The starting design is a nanobody directed at a dodecin domain-containing protein from the PVC group of bacteria.

Target sequence: MSASQEKKNQNHFEHSDIIRIIGHSHKSFDDAVEMAIKQLTSPQPGHDHHPNRKLVAFKIVEMGGALEHDPQQKNCDIIHFSVTMDIEARHVHSS

Starting nanobody, numbered sequentially: EVQLVESGGGLVQAGGSLRLSCVASGITISGDELAWYRQPPGNERDWVATIVGDKTFYADSVKGRFTVSRDNAKNTLYLQMNSLEPEDTATYYCWDQDNPIWGQGTLVTVSS

Its CDR1 and CDR2 sit against the target's strands and the loop bearing H26, while CDR3 and nearby framework residues cover the helix bearing M35, K38 and Q39 and the following loop. All structures and outcomes here are computed, not measured. Each round alters the incumbent, the best design so far.

## Round 1: K55N

Problem: How does K55N alter predicted recognition of the target?

Solution: It is essentially unchanged, so the incumbent stays. In CDR2, K55 forms a salt bridge with target E68, whereas neutral asparagine only grazes target I79. The bridge appears dispensable.

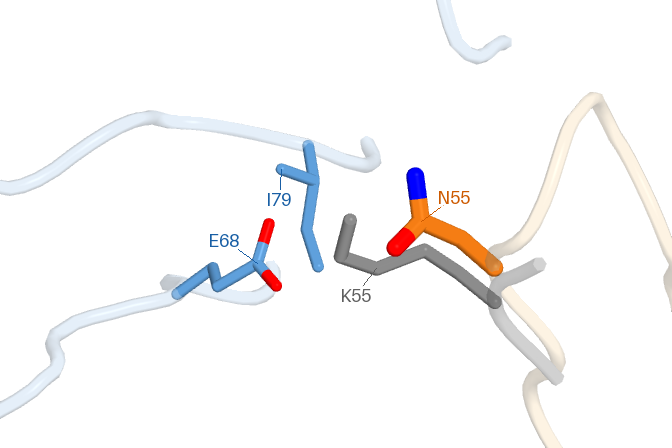
K55N near target E68 and I79, with the old side chain gray, the new orange and target residues blue. In every panel, a dashed line is a polar contact in that particular model; the discussion ignores those that don't recur across predictions.

## Round 2: E33D

Problem: Is E33D predicted to be beneficial, detrimental or neutral?

Solution: Detrimental. In CDR1, E33 rests against target S25 and H26, hydrogen-bonding to the histidine's backbone and side chain. The variant cannot be placed reliably. Aspartate keeps the charge but is one carbon shorter, so reach probably matters.

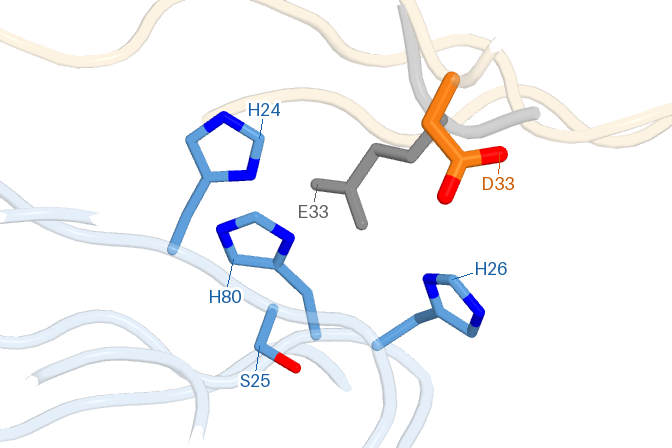
E33D beside target H24, S25, H26 and H80.

## Round 3: P100A

Problem: How does P100A fare against the incumbent in the predictions?

Solution: About equally, and it is not kept. In CDR3, P100 lies against target K38, its backbone hydrogen-bonding to target S42. Alanine merely brushes S42, suggesting that neither contact is essential.

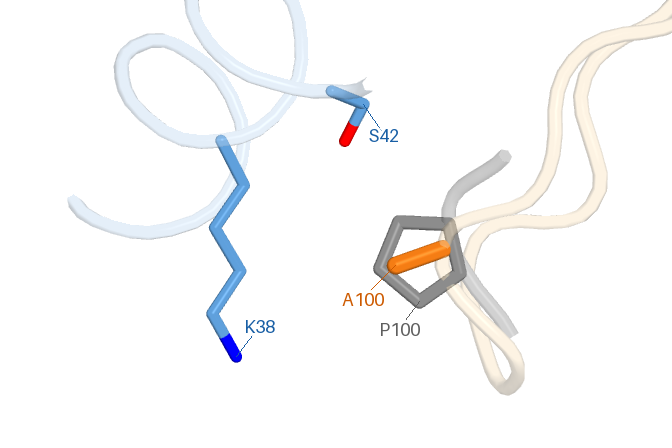
P100A beside target K38 and S42.

## Round 4: V52T+F57E

Problem: Suppose V52T+F57E is introduced. What happens to predicted binding?

Solution: Probably little, so the incumbent stands. Both positions lie in CDR2. Threonine meets target H26 as valine does, while glutamate keeps phenylalanine's contact with target H80 but loses I79. Opposing effects could be cancelling.

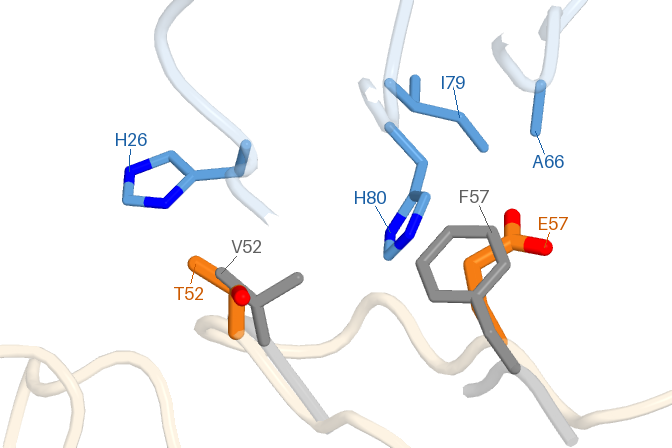
V52T+F57E among target H26, A66, I79 and H80.

## Round 5: E33D+I101M

Problem: What does E33D+I101M do to modelled recognition?

Solution: It worsens. Binder I101, in CDR3, only skims target S42 and P43, and no dependable pose emerges for the variant. Shortening E33 could suffice as the cause; methionine offers no evident rescue.

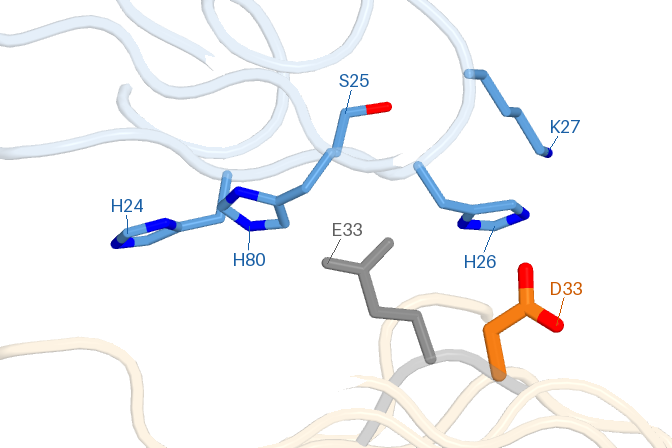
E33D near target H24, S25, H26, K27 and H80.

## Round 6: W95S

Problem: Which predicted label suits W95S: beneficial, detrimental or neutral?

Solution: Detrimental. In CDR3, W95 spreads across target K38, Q39 and S42. With serine the pose becomes uncertain, plausibly because so small a side chain cannot replace the broad indole surface.

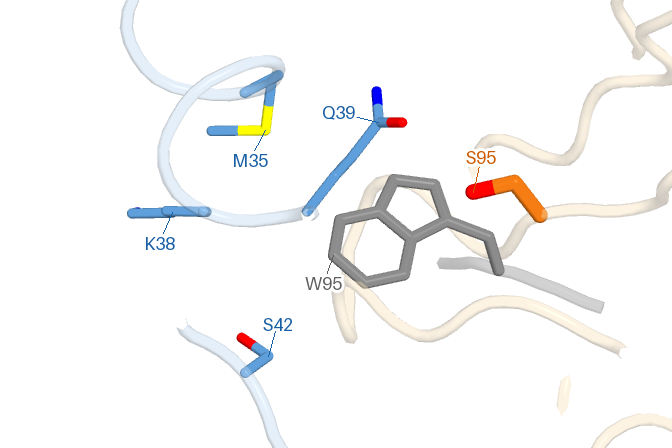
W95S facing target M35, K38, Q39 and S42.

## Round 7: F57G

Problem: How is F57G expected to fare against the incumbent?

Solution: Worse. Glycine removes the binder's ring from target I79 and H80, and no convincing pose remains. Lost packing and a looser CDR2 backbone may both contribute.

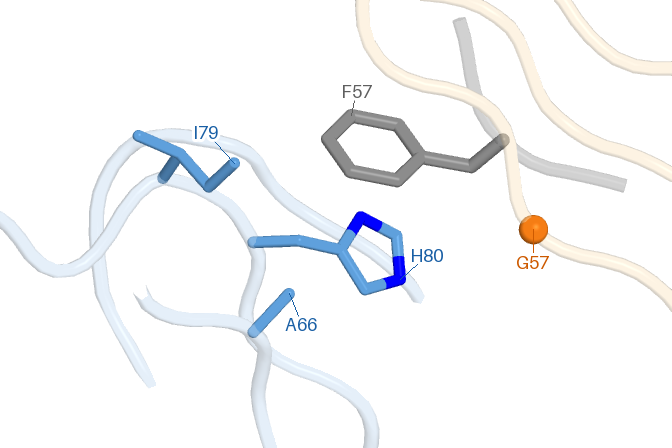
F57G near target A66, I79 and H80.

## Round 8: F57T+Q97N

Problem: If F57T+Q97N is introduced, what should binding do?

Solution: It is predicted to improve, and this becomes the incumbent. Threonine preserves the packing against target I79 and H80, adding a hydrogen bond to H80. In CDR3, asparagine retains glutamine's contact with target M35 and its bond to the target's H24 backbone. The added bond is a plausible cause, but this pair cannot apportion credit.

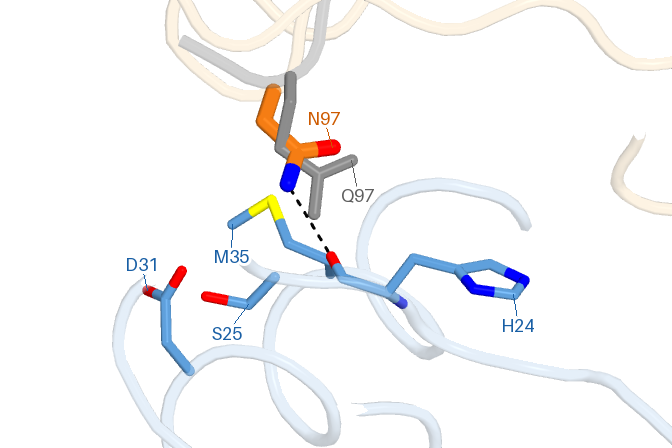
Q97N among target H24, S25, D31 and M35.

## Round 9: K55R+W95R

Problem: How does K55R+W95R affect predicted recognition?

Solution: It worsens sharply. Binder K55 meets target E68 and I79, and W95 covers the target helix; the variant has no trustworthy pose. Replacing an aromatic face with positive charge near target K38 is the likelier culprit, though neither swap is isolated.

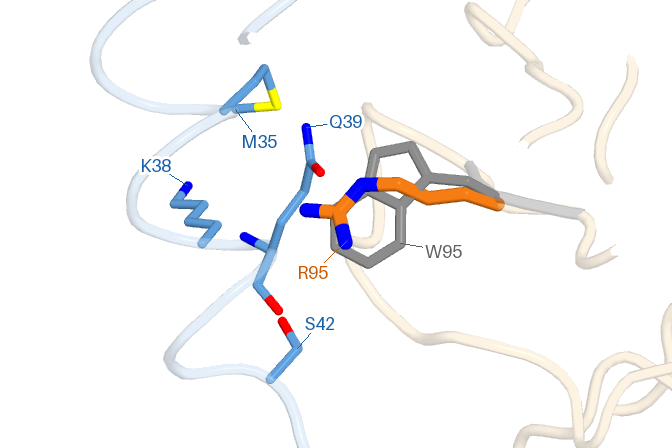
W95R, laid onto the earlier design's pose, near target M35, K38, Q39 and S42.

## Round 10: E33H+I101M

Problem: Do the predictions make E33H+I101M beneficial, detrimental or neutral?

Solution: Strongly detrimental, with no reliable placement. Histidine would remove the like charge E33 holds near target D31, but its ring probably cannot reproduce glutamate's bonds to target H26. Methionine's share, at the binder's glancing contact with target S42, is unknown.

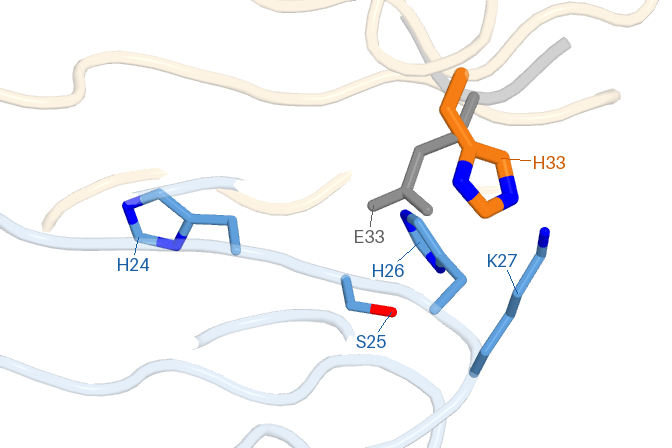
E33H beside target H24, S25, H26 and K27.

## Round 11: I101N

Problem: How does I101N compare with the incumbent in the models?

Solution: It fares better and is carried forward. Isoleucine grazes target S42, asparagine grazes S42 and P43, and binder P100 loses its backbone bond to S42. These contacts do not explain the gain, though a polar residue may suit this fringe position.

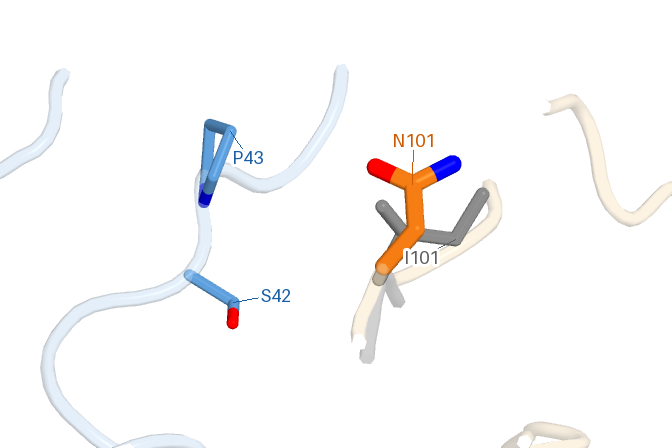
I101N beside target S42 and P43.

## Round 12: E33Y

Problem: Suppose the binder carries E33Y. What happens to expected binding?

Solution: It weakens greatly, and the pose is unresolved. Tyrosine can form hydrogen bonds, but its bulky, rigid ring probably cannot fit against target S25 and H26 as flexible glutamate does.

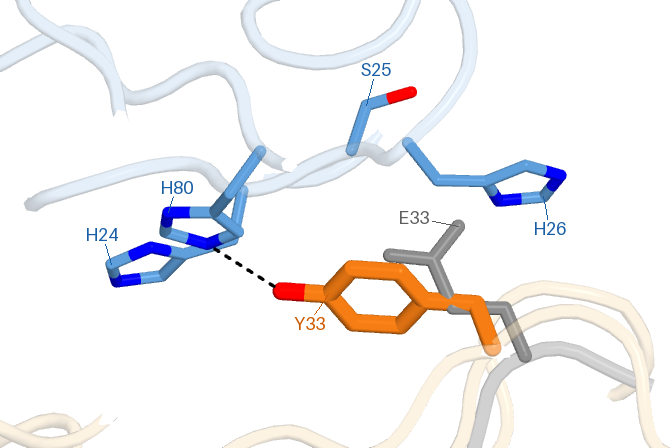
E33Y beside target H24, S25, H26 and H80.

## Round 13: D98G

Problem: How does D98G change computed recognition?

Solution: It worsens. In CDR3, D98 forms a salt bridge with target K27, while glycine makes no lasting contact. Binder P100 regains its bond to target S42, but that apparently cannot replace the charge pair.

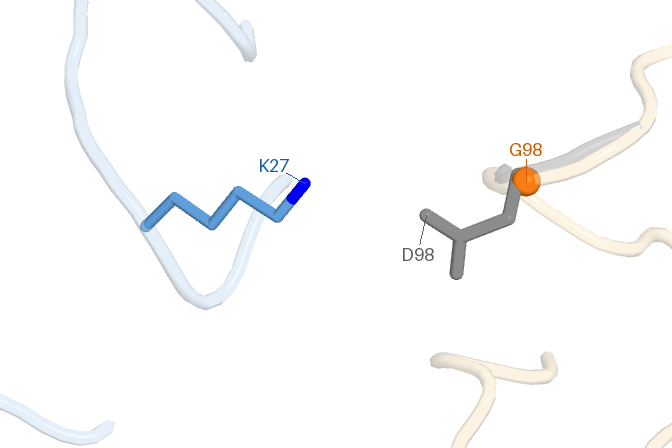
D98G near target K27.

## Round 14: T57R

Problem: Is the expected effect of T57R beneficial, detrimental or neutral?

Solution: Detrimental. Arginine reaches target A66 and still touches H80, but gives up I79 and the hydrogen bond. Binder framework residues Y37 and W47 also lose target H24 and H80, respectively, suggesting that the long side chain unsettles its surroundings.

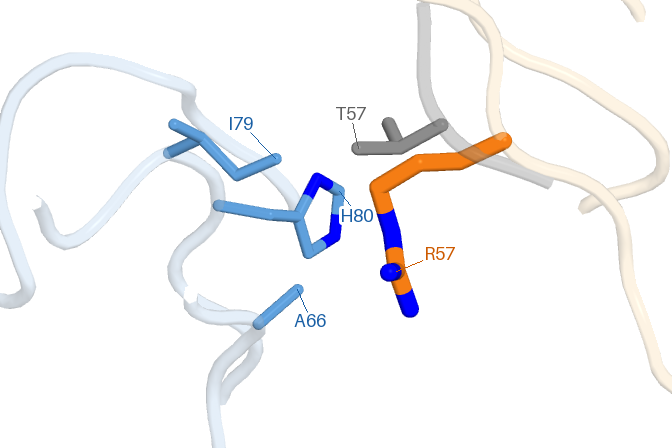
T57R among target A66, I79 and H80.

## Round 15: T57F

Problem: How is T57F predicted to fare against the incumbent?

Solution: Far worse. The restored phenylalanine contacts target A66, I79 and H80 but lacks threonine's hydrogen bond to H80. This isolates threonine's value in the present background and suggests that a compact polar fit matters more than extra hydrophobic surface.

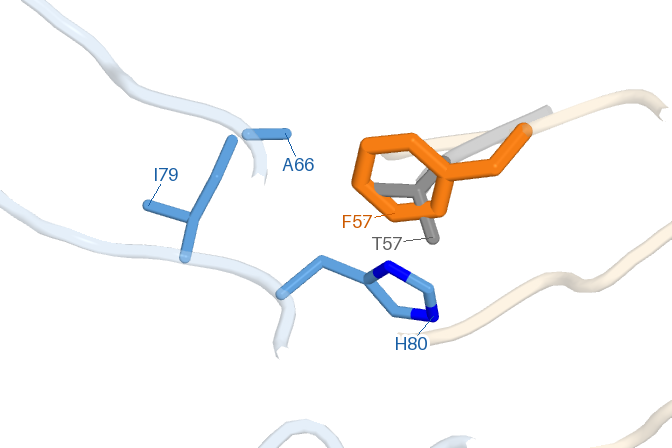
T57F among target A66, I79 and H80.

## Round 16: E33Y+P100T

Problem: What would E33Y+P100T do to modelled binding?

Solution: It would weaken greatly, leaving no credible pose. The swaps replace the binder's glutamate at target H26 and its proline at target K38. E33Y alone carries a similarly large penalty, so little can be inferred about threonine.

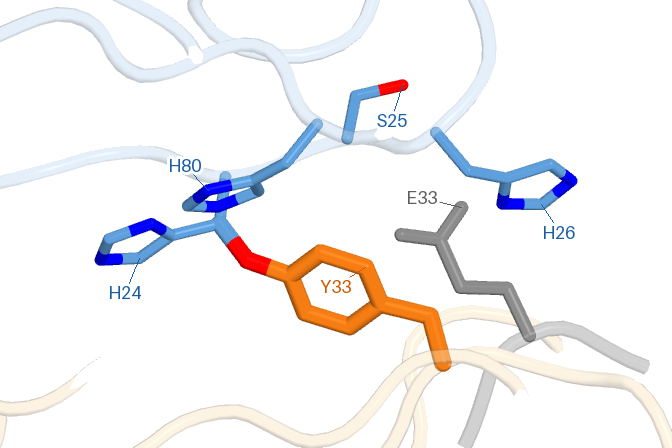
E33Y near target H24, S25, H26 and H80.

## Round 17: V52T

Problem: How does V52T alone alter predicted recognition?

Solution: It improves, making a new incumbent. Threonine resembles valine in shape and keeps the packing on target H26, while its hydroxyl adds a hydrogen bond. Binder T50 and K55 now touch H26, and T57 bonds to it. This apparently outweighs losing E33's bond to the H26 side chain, Y37's contact with target H24 and K55's bridge to target E68.

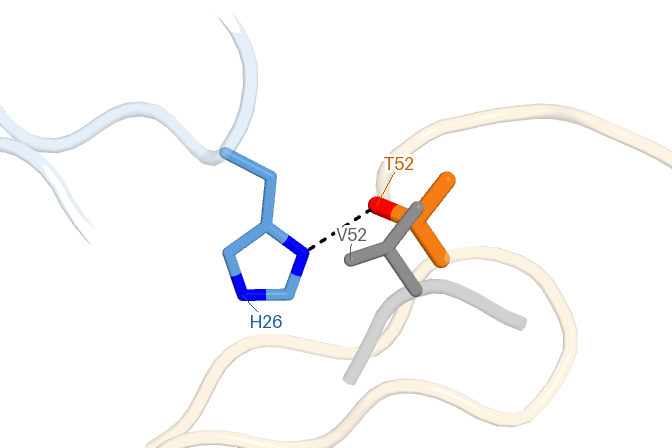
V52T beside target H26.

## Round 18: E33T+W95D

Problem: Choose a predicted label for E33T+W95D: beneficial, detrimental or neutral.

Solution: Strongly detrimental, with no dependable pose. Threonine probably falls short of the target's H26 backbone, and aspartate lacks tryptophan's surface for covering target K38, Q39 and S42. Either could be responsible.

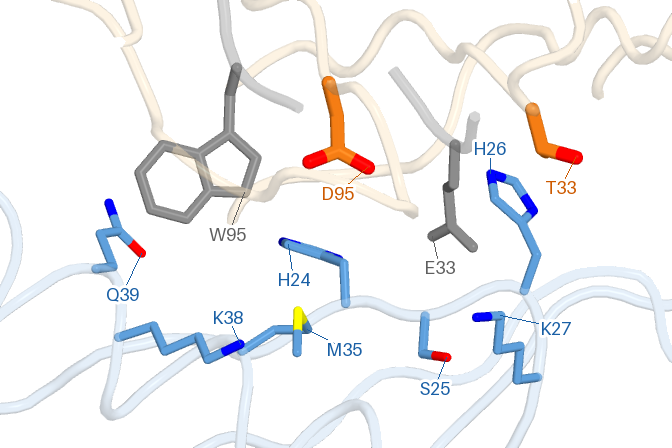
E33T+W95D near target H24, S25, H26, K27, M35, K38 and Q39.

## What the target wants

The best design carries V52T+F57T+Q97N+I101N. It ranks far above the start, with a confidently predicted interface.

Final sequence: EVQLVESGGGLVQAGGSLRLSCVASGITISGDELAWYRQPPGNERDWVATITGDKTTYADSVKGRFTVSRDNAKNTLYLQMNSLEPEDTATYYCWDNDNPNWGQGTLVTVSS

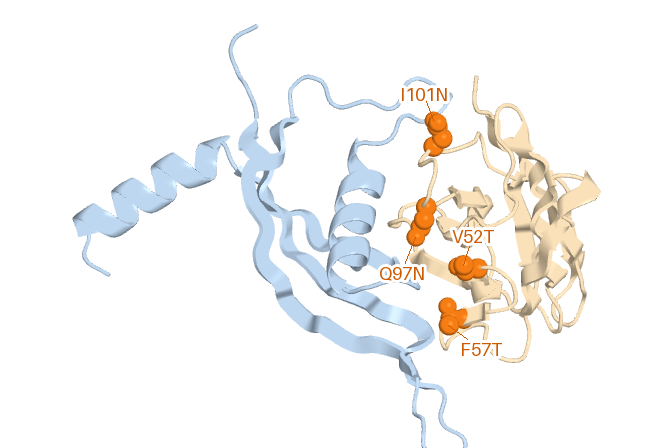
The final complex, target pale blue and binder pale orange, with side chains that differ from the start as orange spheres.

Around target H26 and H80, the predictions favor glutamate at binder position 33, reaching the H26 backbone, and threonines at 52 and 57, which both pack and hydrogen-bond. They also favor tryptophan at 95 across the target helix and aspartate at 98 opposite target K27.

Binder N97 bonds to the target's H24 backbone, though its advantage over glutamine is untested alone, and asparagine is preferred to isoleucine at 101 for unclear reasons. Framework Y37, R45, W47 and W102 contribute contacts but are never varied. Binder positions 55 and 100 tolerate asparagine and alanine in the starting design.

The predictions argue against shorter or ring-bearing residues at 33, shrinking W95, replacing D98 with glycine, and placing glycine, arginine or phenylalanine at 57.